The starting design was a 64-residue, three-helix minibinder directed against an Immunity protein 35 domain-containing protein from Hyphomicrobiales.

Target sequence: MDVHNAAEAETIFRTKFLSTLKHDFVVLETQEHDFGWVFLYTTRRYVETKDPSTLVPGSGPVVVLRNGDVVPLTTSAPPDMAIAAFEADWRKAQGR

Starting design: SDEELVKYYKEQEPKLKKKYKKIGLPPPDANNPKEILGAFKQLDYIQGKLSIKQKINIIKKLIQ

Computed backbone of the complex, before any changes:
């Protein structure tokens, strides 16, 4: 499957990843990269209230690749480091 | 302190495991302080810098 834009990627993220969770999460940020799109998400309650007590640790970034694959990234690092590490691995797999 | 946060997380691990199972996300590994601290550093990205007291309160709200 070819994913052509952020809207298509978000639909995939919602239907293949967020739908598997039993908590009310919403998309917080979308980033486009060479490999596809990164989604950051958090609780709807946090977006509505800005109350940090509603945050859930370990809700890390998720990649939707241009072929439609969904790849949750490590939660053991800040999002920017997790994304950078994923990109480095992706470029290596591309044959340099 | 980071040590206080890790200690509190580990103390509440059984309740946290139950909560994460309900949510559908894997819990940070209680035997890996880097994983615990890393998961809370992700929240600093969203909120801006959180105090240790605020991070402990997040655990308390998760398990209540």
């Amino acid at each position: 499957m070819d994913v052509h834009n952020a809207a298509e990627a978000e639909t995939i993220f919602r239907t293949k990843f967020l739908s598997t969770l039993k908590h009310d999460f919403v998309v917080l940020e979308t980033q486009e990269h060479d490999f596809g799109w990164v989604f950051l998400y958090t609780t709807r309650r946090y977006v509505e209230t800005k109350d940090p007590s509603t945050l859930v640790p370990g809700s890390g970034p998720v990649v939707v690749l241009r072929n439609g694959d969904v790849v949750p990234l490590t939660t053991s690092a800040p999002p920017d480091m997790a994304i950078a590490a994923f990109e480095a691995d992706w470029r290596k797999a591309q044959g340099r | 302190s980071d040590e206080e946060l890790v200690k509190y997380y580990k103390e509440q691990e059984p309740k946290l495991k139950k909560k994460y199972k309900k949510i559908g996300l894997p819990p940070p590994d209680a035997n890996n302080p880097k994983e615990i601290l890393g998961a809370f550093k992700q929240l600093d990205y969203i909120q801006g810098k959180l105090s240790i007291k605020q991070k402990i309160n997040i655990i308390k709200k998760l398990i209540q």

The binder gathered around the target loop carrying Leu55, Val56 and Pro57, which it approached with Tyr20, Ala39, Phe40, Leu43, Ile58 and Leu62. On one side, binder Ile23 and Leu25 lay against target Phe25. Along the second helix, binder Gln42 and Tyr45 met target Pro79, while Ile46 and Gln47 met target Tyr46. All structures and binding effects described here were computed, and none was measured.

## Variant 1: L25T/I46S

L25T/I46S was computed to be strongly unfavorable and was dropped. Binder Leu25 had touched target Leu21, Phe25 and Ser59, whereas threonine reached only Leu21. Ser46 lost target Tyr46 and merely grazed Leu28. Both replacements put small polar groups against hydrophobic surface, so either could have been responsible.

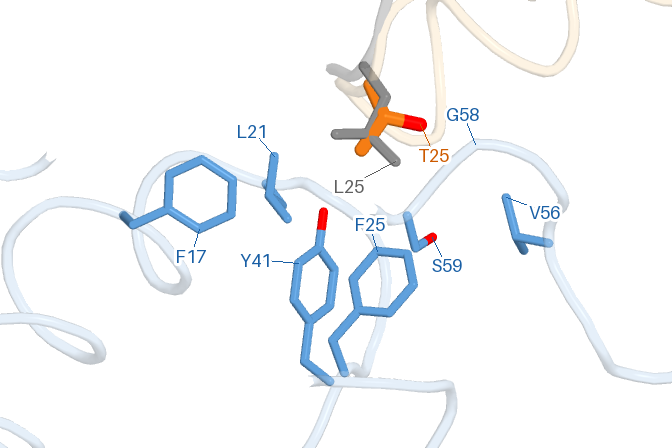
L25T near target Leu21, Phe25 and Ser59, with the old side chain gray, the new one orange and target residues blue. In every panel, a dashed line is a polar contact in that particular model; a bond that most other predictions lack is treated as absent in the text.

## Variant 2: Y20W/F40Y

Predicted affinity was much lower with Y20W/F40Y, which was discarded. Binder Trp20 kept the hydrogen bond to the backbone of target Pro57 but shifted its packing from Val56 to Pro57. Binder Tyr40 lost the contact that phenylalanine had made with Pro57. The enlarged rings may have crowded this loop.

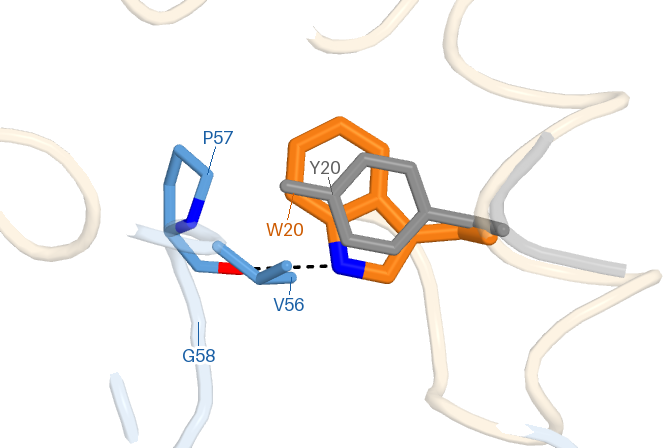
Y20W beside target Val56, Pro57 and Gly58.

## Variant 3: Y45L/L62W

Y45L/L62W had a large negative predicted effect and was not kept. Binder Leu45 preserved the tyrosine's contacts with target Leu40 and Pro79, while position 62 moved from target Pro57 to Val56. Binder Tyr20 and Leu43 both lost Val56, suggesting that the bulky tryptophan displaced them.

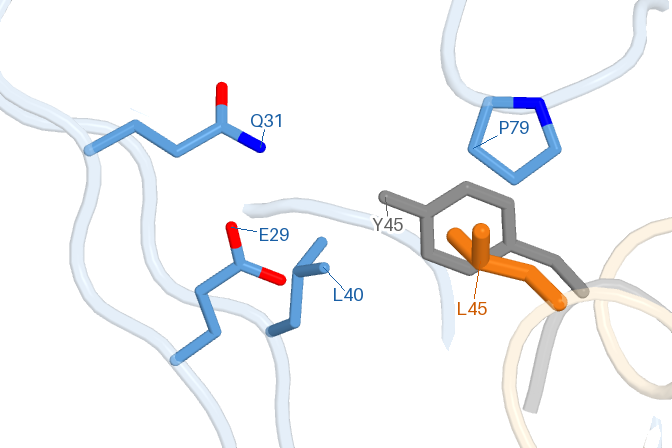
Y45L with target Leu40 and Pro79.

## Variant 4: Q47M/Q54E

With Q47M/Q54E, predicted binding was reduced, and the starting design stayed in place. Binder Met47 still touched target Tyr46 and Pro52 and added Leu55, but gave up the hydrogen bond to Tyr46. Position 54 remained peripheral, so the missing bond was a plausible cause.

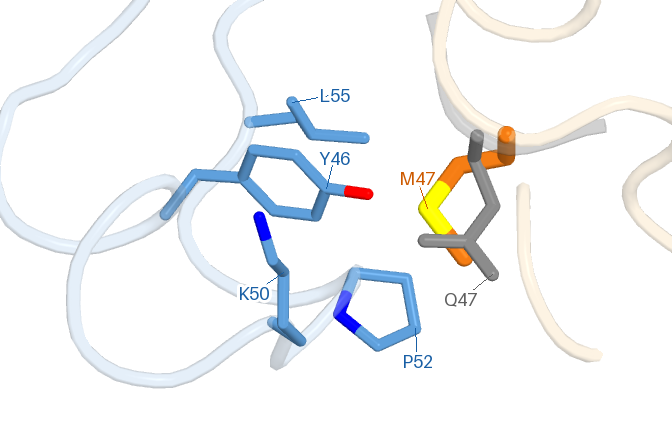
Q47M among target Tyr46, Pro52 and Leu55.

## Variant 5: E35D/Q47H

E35D/Q47H was expected to be a stronger binder and became the best design so far. Binder His47 retained the hydrogen bond to target Tyr46 and the packing with Tyr46 and Pro52, offering a polar group on a more rigid ring. Binder Asp35 only brushed target Thr75 and Ser76, while Gln42 gained a hydrogen bond to the backbone of target Ala77. Neither replacement could be credited alone.

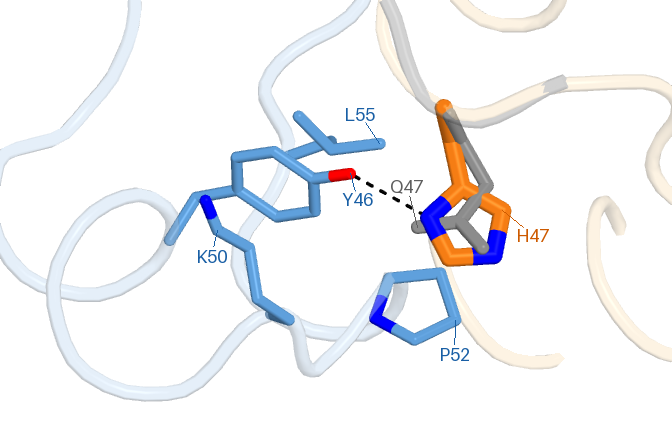
Q47H next to target Tyr46 and Pro52.

## Variant 6: L25Y/N57S

The predicted effect of L25Y/N57S was strongly negative, and both were abandoned. Binder Tyr25 kept target Leu21 and Phe25, reached Gly58 and hydrogen-bonded to the Ser59 backbone. However, binder Ile46 lost its packing with target Tyr46, and His47 switched its hydrogen bond from that residue to Thr42. Position 57 stayed marginal, so the new ring may have shifted the binder.

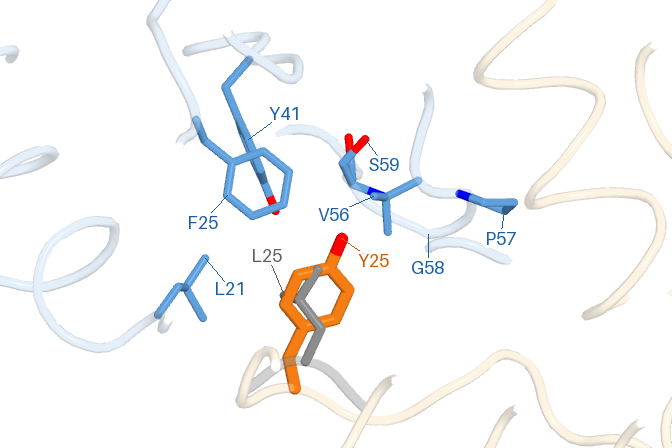
L25Y amid target Leu21, Phe25, Gly58 and Ser59.

## Variant 7: D35Y/L43N

D35Y/L43N gave a far lower predicted affinity and was set aside. Binder Tyr35 gained packing with target Ser76, but Asn43 scarcely reached the Leu55–Pro57 stretch that leucine had covered. Binder Ile46 also lost target Leu28 and Tyr46. A polar amide was probably a poor match for this nonpolar loop.

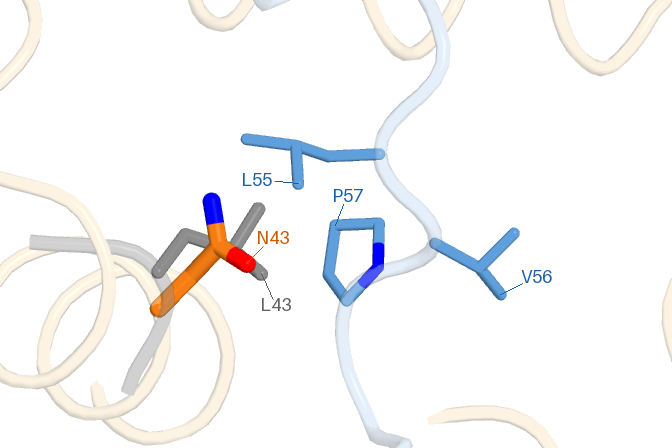
L43N facing target Leu55, Val56 and Pro57.

## Variant 8: Q42R/I46V

Predicted binding fell sharply with Q42R/I46V, which was not retained. Binder Arg42 kept the glutamine's hydrogen bonds to the backbone of target Thr74 and Ala77, and traded packing with Thr75 for Gly60 and Pro61. Val46 touched the same target residues as isoleucine. These contacts did not explain so large a loss.

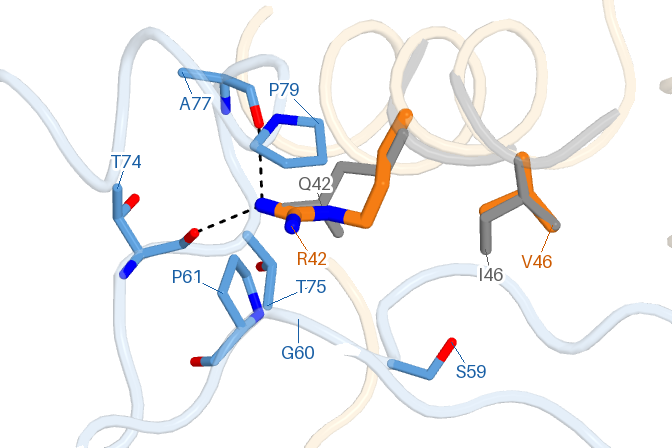
Q42R/I46V with target Gly60, Pro61, Thr74, Thr75, Ala77 and Pro79.

## Variant 9: L25Y/K61H

L25Y/K61H was expected to be a much weaker binder and was dropped. Binder Tyr25 again bonded to the backbone of target Ser59, and His61 settled against target Ser53 and Thr54. Yet binder Ile46 lost both target Leu28 and Tyr46. The similar result with two different partners implicated the tyrosine, despite its additional contacts.

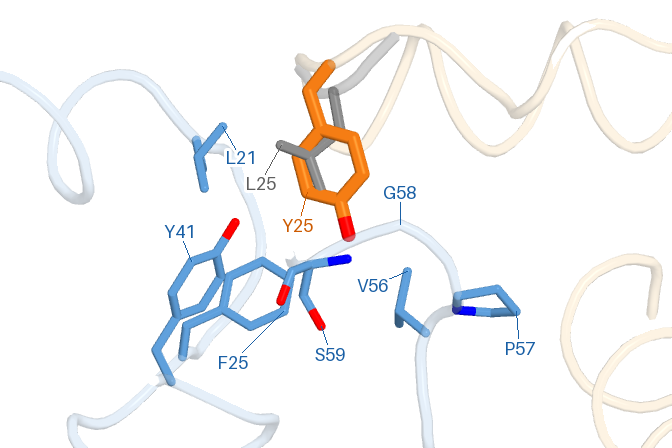
L25Y with target Leu21, Phe25, Val56, Gly58 and Ser59.

## Variant 10: L43P/H47N

L43P/H47N left predicted binding essentially unchanged and was not adopted. Binder Pro43 kept only target Leu55, and Asn47 lost target Pro52 but preserved the hydrogen bond to Tyr46. New contacts, including binder Lys41 with target Ala77 and Pro78, may have compensated. Position 43 apparently tolerated a smaller nonpolar residue.

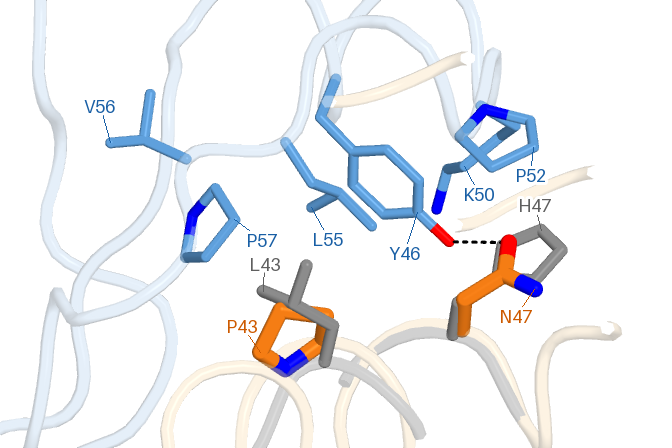
L43P/H47N near target Tyr46, Pro52 and Leu55.

## Variant 11: I23R/F40I

I23R/F40I was computed to be highly unfavorable and went no further. Binder Ile23 had lain against target His23 and Phe25 and formed a backbone hydrogen bond with Lys22; arginine lost all three. Binder Ile40 still met target Pro57, but Leu25 lost Phe25 and Ser59. A long, charged side chain probably loosened this hydrophobic edge.

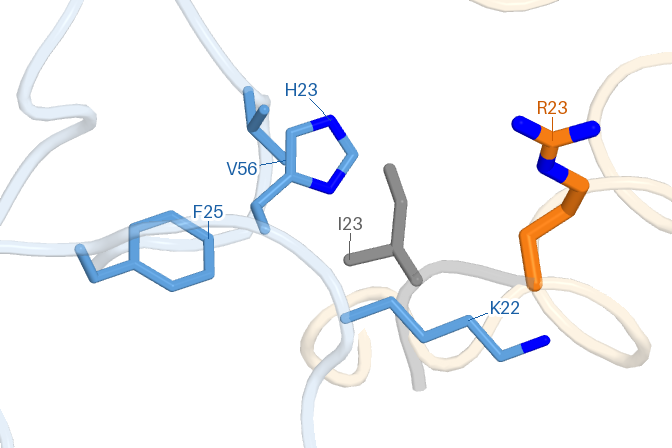
I23R beside target Lys22, His23 and Phe25.

## Variant 12: L25I/P28E

Predicted affinity dropped steeply for L25I/P28E, so it was discarded. Binder Ile25 left target Leu21, Phe25 and Ser59 and touched Pro57 instead. Position 28 made no lasting target contact before or after. Branching near the backbone may have fitted poorly at 25, although losing the proline could also have altered the binder's loop.

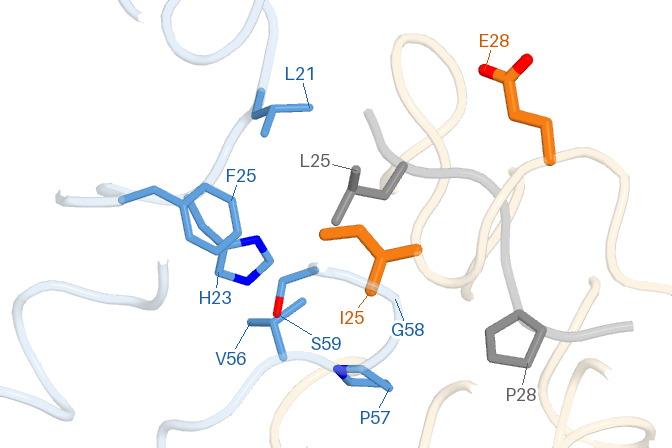
L25I/P28E with target Leu21, Phe25, Pro57 and Ser59.

## Variant 13: L25M/I46Y

The predicted effect of L25M/I46Y was roughly neutral, and it was not taken forward. Binder Met25 kept all of leucine's partners and added target Tyr41 and Gly58, as might be expected of a flexible hydrophobic chain. The binder's new Tyr46 kept target Leu28 and exchanged target Tyr46 for Leu40, Pro79 and a hydrogen bond to the Ser59 backbone. The wider contacts brought no net predicted gain.

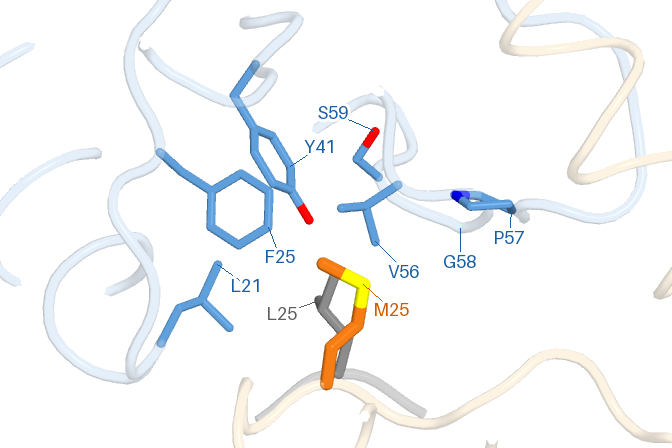
L25M among target Leu21, Phe25, Tyr41, Gly58 and Ser59.

## Variant 14: S1G/L43V

Predicted binding was improved by S1G/L43V, which became the best design so far. Binder Val43 kept target Leu55 and Pro57 and released Val56, which binder Ile23 now reached. Binder Lys41 and Leu62 gained target Pro78 and Pro57, respectively. Since position 1 stayed clear of the target, the smaller valine probably let its neighbors settle closer, although it was not tested alone.

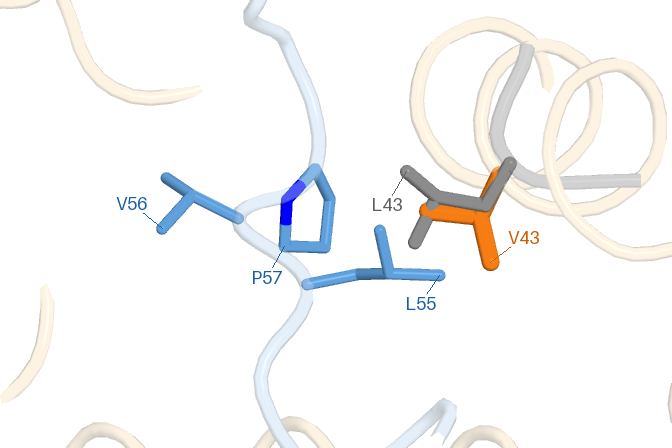
L43V against target Leu55, Val56 and Pro57.

## Variant 15: Y20F/K22E

Y20F/K22E made little difference to predicted affinity and was not kept. Binder Phe20 lost the hydrogen bond to the target Pro57 backbone but contacted both Val56 and Pro57, suggesting that the ring mattered more than its hydroxyl. Binder position 22 only skimmed target Lys22 with either charge.

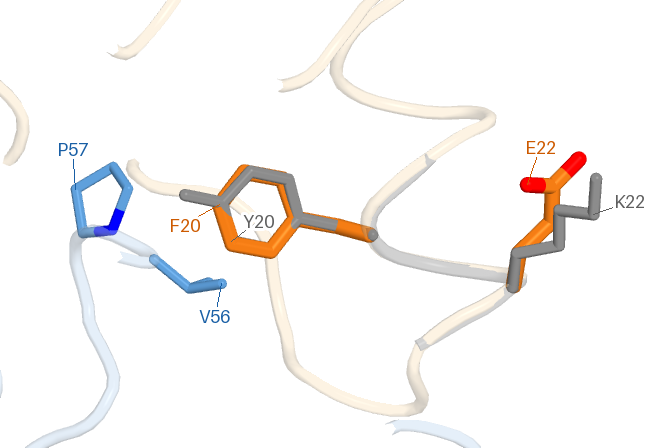
Y20F/K22E near target Val56 and Pro57.

## Variant 16: N57K/K61E

With N57K/K61E, predicted binding stayed about the same, as did the best design so far. Binder Lys57 rested on target Ser53, which asparagine had only grazed, while position 61 remained marginal and Leu62 lost target Pro57. This rim seemed fairly tolerant of charge.

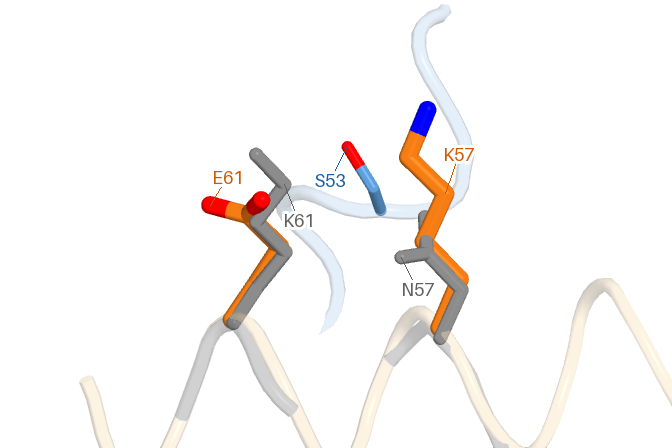
N57K/K61E beside target Ser53.

## Variant 17: L25V/F40L

L25V/F40L was expected to be a weaker binder and was not adopted. Binder Val25 retained target Phe25 but lost Leu21 and Ser59, while Leu40 still touched target Pro57. Binder Gln42 gained hydrogen bonds to the backbone of target Gly58 and Ser59, apparently too little to offset the smaller side chains.

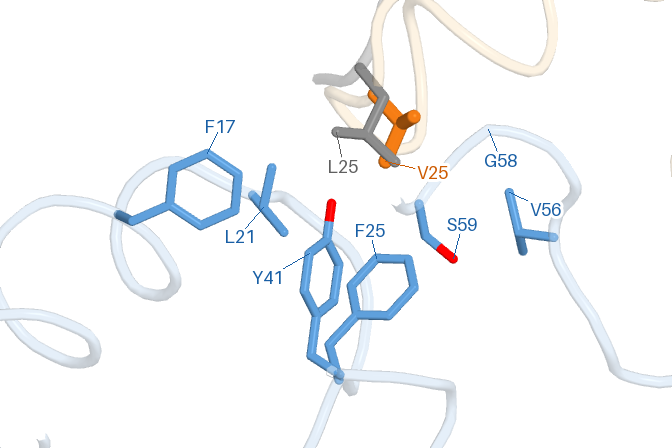
L25V with target Leu21, Phe25 and Ser59.

## What the predictions favor

The best design overall was variant 14, carrying S1G/E35D/L43V/Q47H. Its predicted affinity was far higher than that of the starting design, and its interface was modelled with confidence.

Final design: GDEELVKYYKEQEPKLKKKYKKIGLPPPDANNPKDILGAFKQVDYIHGKLSIKQKINIIKKLIQ

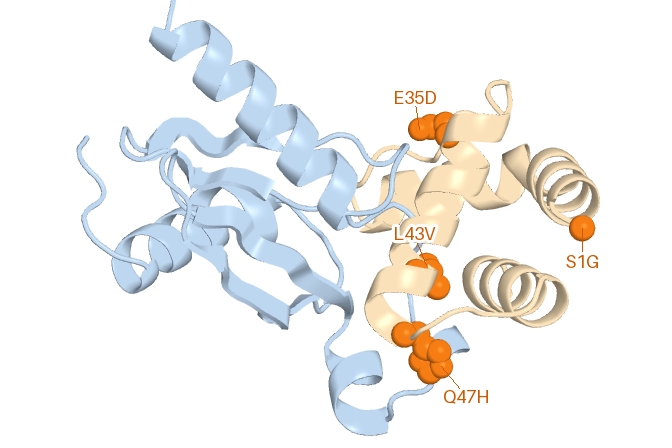
The final complex, with the target pale blue, the binder pale orange and side chains that differ from the start as orange spheres.

The predictions favored close nonpolar packing around target Leu55, Val56 and Pro57, with tyrosine or phenylalanine at binder position 20, phenylalanine at 40 and a compact valine at 43. The target patch around Leu21 and Phe25 was best served by binder Ile23 together with Leu25, for which methionine was a tolerated alternative. Near target Leu28 and Tyr46, the favored pairing was a sizeable hydrophobic residue at binder position 46 and a hydrogen-bonding one, preferably histidine, at 47. Binder Gln42 and Asp35 supplied hydrogen bonds to target Ala77 and Ser76 in the final model.

Because replacements came in pairs, the cautions remain inferences. The predictions argued against tyrosine or β-branched residues at binder position 25, arginine at 23, asparagine at 43, methionine at 47 and tryptophan at 20 or 62. Overall, they favored side chains that fitted without dislodging their neighbors over those that simply added contacts.